# Designing an antibody against a divergent AAA domain protein

The target is a divergent AAA domain protein from Bacillota, possibly a single domain of it.

Target sequence: MLRFENQNIEFKQEYMSDIQKEVMAFANAQGGTVLIGVRKDGMVMGVENPDEVMLQVENYLKDSLALDIMPFVSIRMIEVEEKQVVEIEVSTWTNRPYYLREKGLKPSGVYIRKGSSSQPMTDEGIYEMIVENSGKSFESS

Starting antibody Fv, with heavy (H:) and light (L:) chains each numbered sequentially: VH: EVQLQQSGAELVKAGASVKLSCPASGLTFTSNEAHWVKQRPEQGLEWIGRINLFLRTKKFDPKFQGKATITADTSSNTAYLQLSSLTSEDTAVYYCARQENPTLFYWGQGTTLTVSS VL: DIQMTQSSSSFSVSLGDRVTITCKATEDIYLKVAWYQQKPGSAPRLLISGAKYLHTGVPSRFSGSGSGKDYTLSITSLQTEDVATYYCQQYNSNLWTFGGGTKLEIK

In silico complex, binder last:
Amino acid sequence: MLRFENQNIEFKQEYMSDIQKEVMAFANAQGGTVLIGVRKDGMVMGVENPDEVMLQVENYLKDSLALDIMPFVSIRMIEVEEKQVVEIEVSTWTNRPYYLREKGLKPSGVYIRKGSSSQPMTDEGIYEMIVENSGKSFESS
Amino acid sequence: EVQLQQSGAELVKAGASVKLSCPASGLTFTSNEAHWVKQRPEQGLEWIGRINLFLRTKKFDPKFQGKATITADTSSNTAYLQLSSLTSEDTAVYYCARQENPTLFYWGQGTTLTVSS
Amino acid sequence: DIQMTQSSSSFSVSLGDRVTITCKATEDIYLKVAWYQQKPGSAPRLLISGAKYLHTGVPSRFSGSGSGKDYTLSITSLQTEDVATYYCQQYNSNLWTFGGGTKLEIK
């Protein structure tokens, strides 16, 4: 049995269409890991068709997120407690914020990890992230 | 400040075993994966494997199966590499590294292992 | 597993040169390539991830490019401190692999 979710770990019992919000939220924050096949209480259930789930995740992330996230996402099948779990490891990078392609750069399209949950960003938060990342790149020193 | 302070150099006889350590400080939860990389004298880098310190899950290059064991102590944020049945082929520098962005960003200084006959 | 081939094991170079180091994968790796610099006696230093994304503190004279199976690291206006061995590495599969390395040597 795994420990609790936190700022860097999200459990999903099964593949769900909202996975892109979790991945984006990690990418816009400090990075993290999504585990598919684990209940919220940490019980490892596994996934029946891990290769199919991995492909679904990859295609959905490519199709739904603006800015190319895929070089910063590792999608793997791992074995936990003799069960197959899909792990999505998300790295953080300066090319952000990531956002839902259909929604755009506004609160309904931009998510960030806070505590153990993924939340919409405010308009001000989105603006500050864009400015901070641009300034940080040129202020090197 | 992130620091990976690998254990010191080892001189070990062939046939013995050795356990190398890599305590880390200054890391966030996003750097949960520790990796080990081998480099023989005047040779390239060889990825040995990795361990997730939180999940305790592991992956190894098959050529190190039976040779290398990677373990971790999550409470001390330390990764370990144990090498068994040492031969002259195991004489190398062994690096630990912690994954971030999305590859091996933080590196230890390396531990030199010399296997004597 | 995926093998990474750096076709040249060494280059003789002059200061100020433009240097291009190549790396070929045995299958498509979807830009999941990192480049490392290693100087004698030191650990490798990560320069580039995602084939083309420079890490903080890496001089802008370094750049990466490529797609599919074929990737390159370029150094414009080579400096003394750039004399090192350079490794590519794929992270597309669960089994990470390094290229054999390309050493730059001053003429």

Every structure and binding effect here is computed, not measured.

## Leucine in place of L:Lys32

L:Lys32 hydrogen-bonds to the backbone of target Val73 (target residues carry no prefix). Is binding tighter or looser with leucine here?

Far looser, the prediction says. The variant cannot be placed reliably on the target. Leucine's side chain cannot donate a hydrogen bond, so it probably removes an anchor.

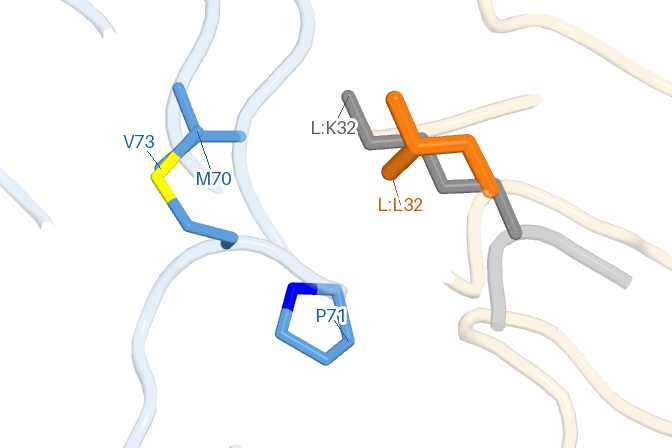
Leucine (orange) in place of L:Lys32 (gray), with target Met70, Pro71 and Val73 in blue. The close-ups each come from a single predicted structure, whose polar contacts are dashed; the text goes by what most predictions agree on, which may be fewer bonds.

## Aspartate in place of H:Asn101

H:Asn101 only grazes Ser91. Is aspartate an upgrade over the reference, our best design so far?

No, it is a large predicted downgrade, with no dependable binding arrangement. The two side chains have similar shapes, so the added charge may be to blame.

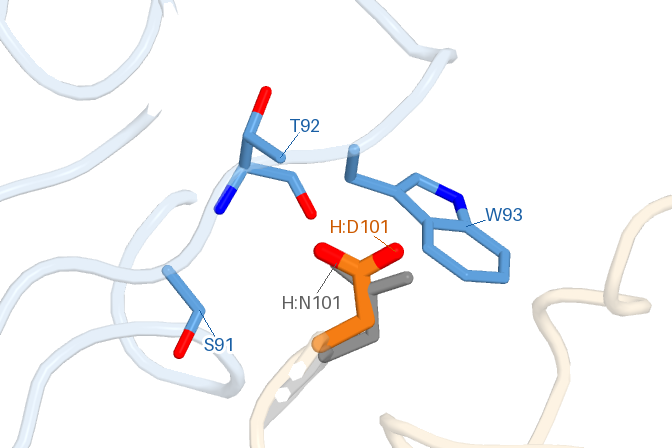
Aspartate in place of H:Asn101, near Ser91, Thr92 and Trp93.

## Phenylalanine in place of L:Leu54

L:Leu54 brushes Trp93. Would you expect phenylalanine to improve on the reference?

The two are predicted to be roughly equal, so leucine stays. The ring rests against Phe138, but that contact apparently adds little.

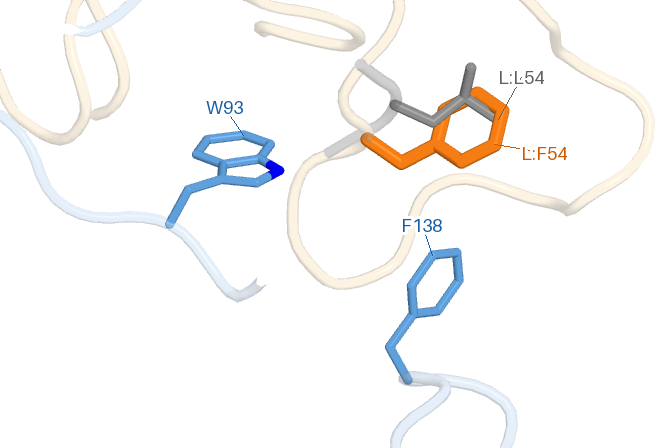
Phenylalanine in place of L:Leu54, with Trp93 and Phe138.

## Arginine in place of H:Phe54

H:Phe54 lies against Arg3 and Ile9. What does arginine do to affinity?

Predicted affinity decreases, and the binding position becomes uncertain. A positive charge plausibly suits neither the nonpolar Ile9 nor the similarly charged Arg3.

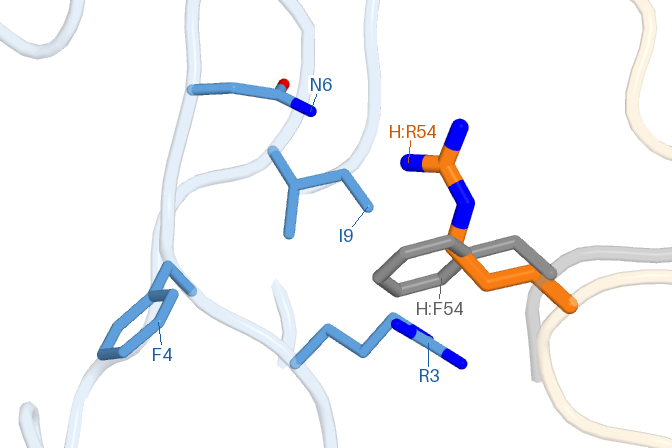
Arginine in place of H:Phe54, near Arg3, Phe4 and Ile9.

## Methionine in place of H:Gln99

H:Gln99 hydrogen-bonds to Glu89. What is your call on methionine: keep, cut or indifferent?

Cut, since modelled binding worsens. No trustworthy arrangement emerges. Methionine may leave the acidic Glu89 without a polar partner.

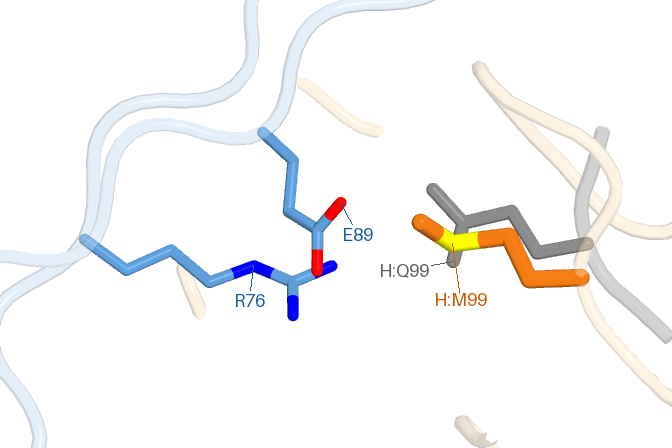
Methionine in place of H:Gln99, with Arg76 and Glu89.

## Arginine in place of H:Asn32

H:Asn32 has no consistent contact with the target. Does binding rise with arginine?

Yes, computed binding rises, and this variant becomes the reference. Arginine makes no consistent contact in this model either, and H:Gln99 loses its bond to Glu89, which is evidently dispensable here. The contacts do not explain the gain, though attraction to the target's acidic residues might contribute.

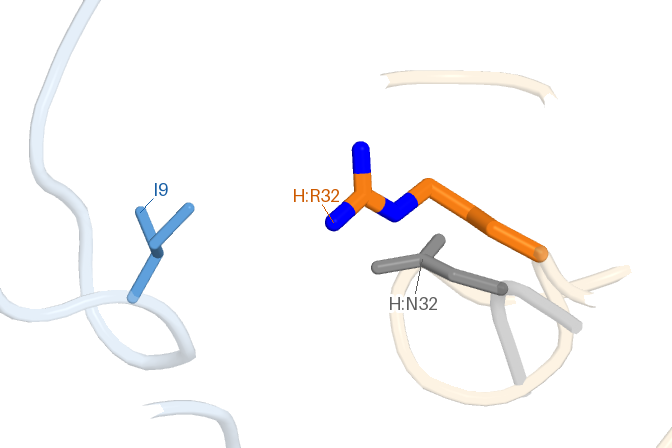
Arginine in place of H:Asn32, with Ile9.

## Tyrosine in place of H:Phe29

H:Phe29 sits against Asn8 and Ile9. Tighter or looser with tyrosine?

Neither, really, in the prediction, so phenylalanine stays. Tyrosine keeps both contacts, suggesting that the ring does the work and the hydroxyl adds little.

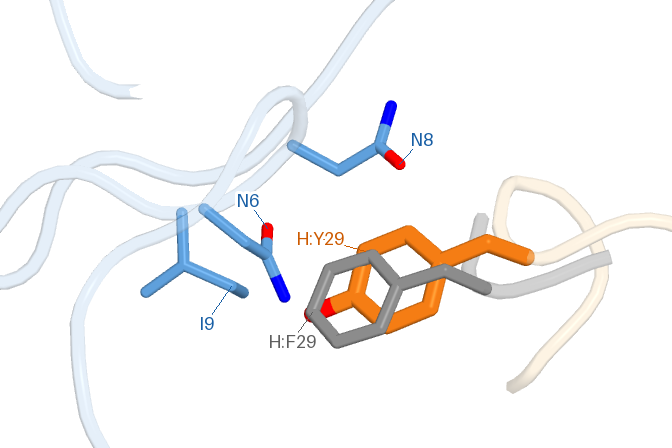
Tyrosine in place of H:Phe29, near Asn6, Asn8 and Ile9.

## Phenylalanine in place of L:Tyr53, serine in place of L:Leu54, valine in place of L:Tyr91

L:Tyr53 leans on Phe72 and Trp93, L:Leu54 skims Trp93, and L:Tyr91 hydrogen-bonds to the Pro71 backbone. Are these three mutations an upgrade?

No, they are a large computed downgrade. L:Phe53 keeps both aromatic contacts and adds Pro71, while L:Ser54 still skims Trp93. L:Val91 loses steady contact, making the missing backbone bond a likely cause, though the mutations are not separated.

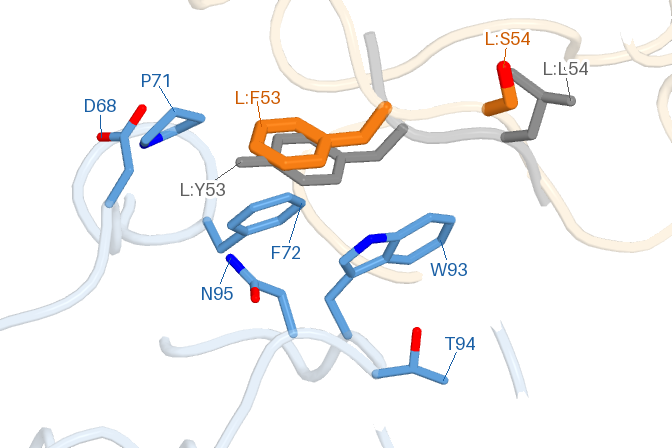
Phenylalanine in place of L:Tyr53 and serine in place of L:Leu54, near Asp68, Pro71, Phe72 and Trp93.

## Threonine in place of L:Asn94

L:Asn94 rests against Arg76. Would you expect threonine to be an improvement?

It is a predicted step backward. Threonine hardly reaches Arg76, and a contact gained between H:Phe54 and Arg3 does not compensate. The shorter, branched side chain probably fits the arginine less well.

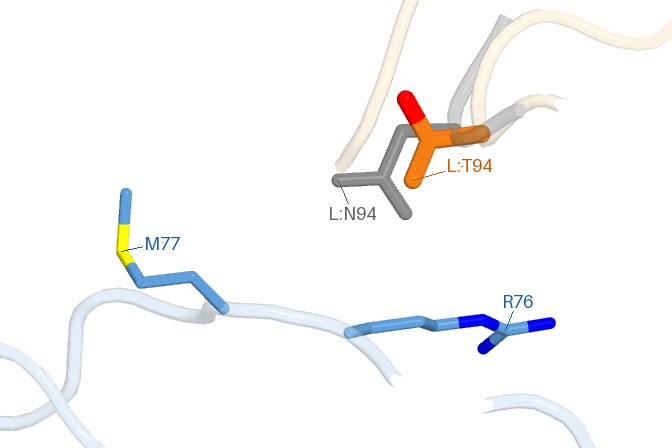
Threonine in place of L:Asn94, with Arg76 and Met77.

## Serine in place of L:Tyr30

L:Tyr30 makes no lasting contact with the target. How does serine affect affinity?

Modelled affinity increases, and serine joins the reference. It makes no lasting contact either, so the contacts offer no explanation.

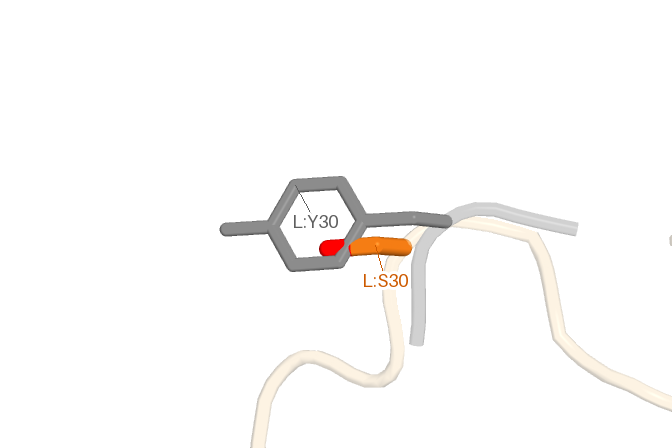
Serine in place of L:Tyr30, with no target residue close enough to draw.

## Phenylalanine in place of H:Leu55, arginine in place of L:Tyr91, lysine in place of L:Trp96

H:Leu55 nestles against Leu2 and Leu35, L:Tyr91 bonds to the Pro71 backbone, and L:Trp96 grazes Arg76. Keep, cut or indifferent?

Cut, as predicted binding worsens greatly. The antibody has no reliable placement. Crowding at Leu35, loss of the backbone bond or repulsion from Arg76 could each contribute.

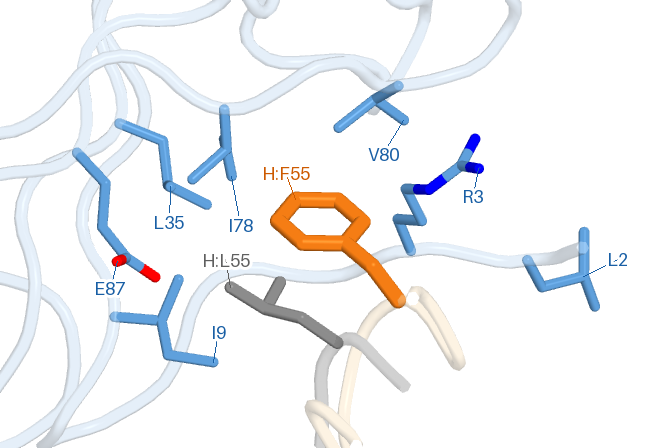
Phenylalanine in place of H:Leu55, near Leu2, Ile9, Leu35 and Val80.

## Lysine in place of H:Arg50, tyrosine in place of H:Phe54, isoleucine in place of L:Leu54

H:Arg50 sits near the like-charged Arg76, H:Phe54 contacts Arg3 and Ile9, and L:Leu54 brushes Trp93. Does binding rise with these replacements?

No, it is predicted to fall. H:Lys50 retains the like-charge pairing, L:Ile54 brushes Trp93 and Phe138, and H:Tyr54 only grazes Leu2. H:Arg32 also loses a salt bridge to Glu89 that it makes in the current reference. The lost packing and bridge may both matter, but no single mutation can be blamed.

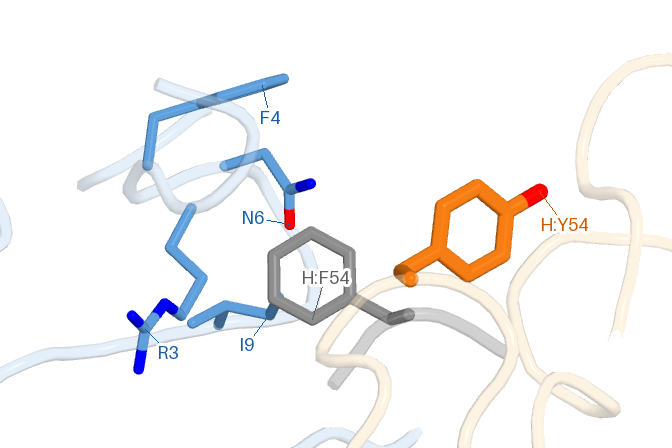
Tyrosine in place of H:Phe54, near Arg3, Phe4 and Ile9.

## Arginine in place of H:Glu33, tyrosine in place of H:Thr57, aspartate in place of L:Tyr53

H:Glu33 forms a salt bridge with Arg76, despite nearby Glu87 and Glu89. H:Thr57 skims Ile78, Glu79 and Val80. L:Tyr53 contacts Phe72 and Trp93 and, in this reference, hydrogen-bonds to Asp68. Tighter or looser after all three mutations?

Far looser in the model, with no credible placement. H:Arg33 could repel Arg76, while L:Asp53 gives up a ring and may repel Asp68. Their shares, and that of H:Tyr57, are unknown.

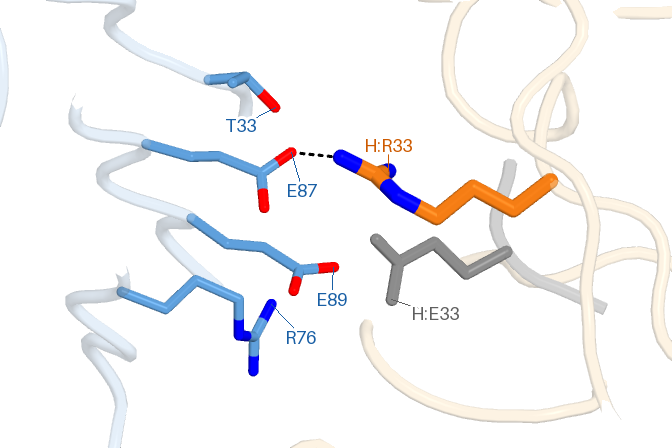
Arginine in place of H:Glu33, with Thr33, Arg76, Glu87 and Glu89.

## Tryptophan in place of H:Phe54, phenylalanine in place of L:Leu54, aspartate in place of L:Asn94

H:Phe54 lies against Arg3 and Ile9, L:Leu54 brushes Trp93, and L:Asn94 rests on Arg76. Is this combination an upgrade?

Yes, it is a predicted upgrade, and all three enter the reference. H:Trp54 spreads across the nonpolar Ile9, Phe11 and Leu35, and L:Asp94 forms a salt bridge with Arg76. L:Phe54 merely brushes Trp93 and made little difference alone earlier, so the gain probably comes from one or both of the others.

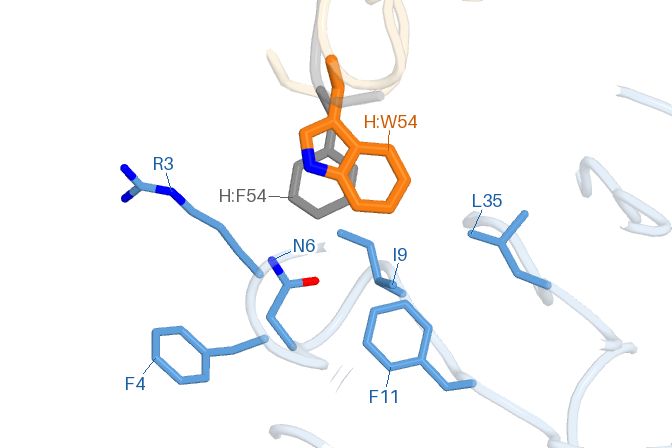
Tryptophan in place of H:Phe54, near Arg3, Ile9, Phe11 and Leu35.

## Aspartate in place of H:Asn52

H:Asn52 lightly touches Glu87. Would you expect aspartate to improve on the reference?

Computed binding is roughly equal, so asparagine stays. Aspartate sits near the like-charged Glu87 and Glu89, apparently at little net cost. Elsewhere, L:Leu31 gains contact with Pro71 and H:Leu55 loses Leu2.

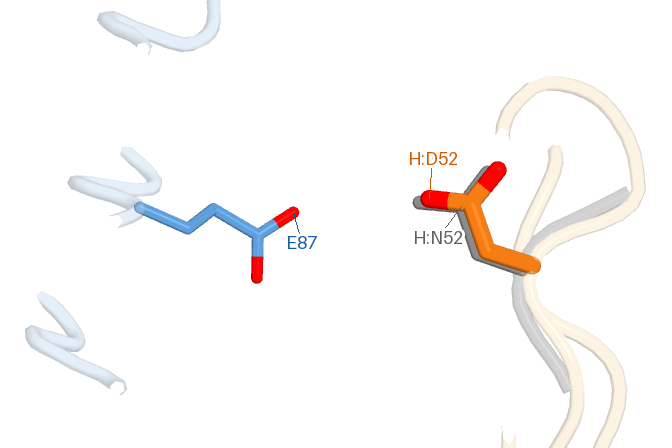
Aspartate in place of H:Asn52, with Glu87.

## What this target asks of a binder

The best design carries H:Arg32, H:Trp54, L:Ser30, L:Phe54 and L:Asp94. It is predicted to bind far better than the start, with moderate confidence in the modelled interface.

Final sequence: VH: EVQLQQSGAELVKAGASVKLSCPASGLTFTSREAHWVKQRPEQGLEWIGRINLWLRTKKFDPKFQGKATITADTSSNTAYLQLSSLTSEDTAVYYCARQENPTLFYWGQGTTLTVSS VL: DIQMTQSSSSFSVSLGDRVTITCKATEDISLKVAWYQQKPGSAPRLLISGAKYFHTGVPSRFSGSGSGKDYTLSITSLQTEDVATYYCQQYNSDLWTFGGGTKLEIK

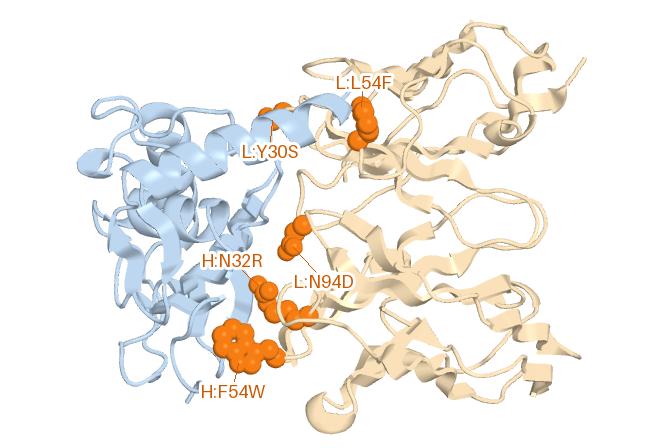
The final complex, with the target pale blue, the binder pale orange and changed side chains as orange spheres.

The predictions favor nonpolar bulk on the patch around Ile9, Phe11 and Leu35, supplied by H:Phe29, H:Trp54 and H:Leu55. Around Phe72 and Trp93, they favor retaining the rings of H:Pro102, L:Tyr53 and L:His55, with a neutral H:Asn101. The Val73 and Pro71 backbones appear to need hydrogen-bond donors, here L:Lys32 and L:Tyr91.

The favored charges are complementary: acidic H:Glu33 and L:Asp94 pair with Arg76, while basic H:Arg32 pairs with Glu89 and hydrogen-bonds to Thr33. Serine is preferred to tyrosine at L:30, for unclear reasons.

The predictions argue against leucine at L:32, aspartate at H:101, arginine at H:54, methionine at H:99 and threonine at L:94. On the weaker evidence of combined mutations, they also discourage replacing L:Tyr91 or adding positive charge beside Arg76.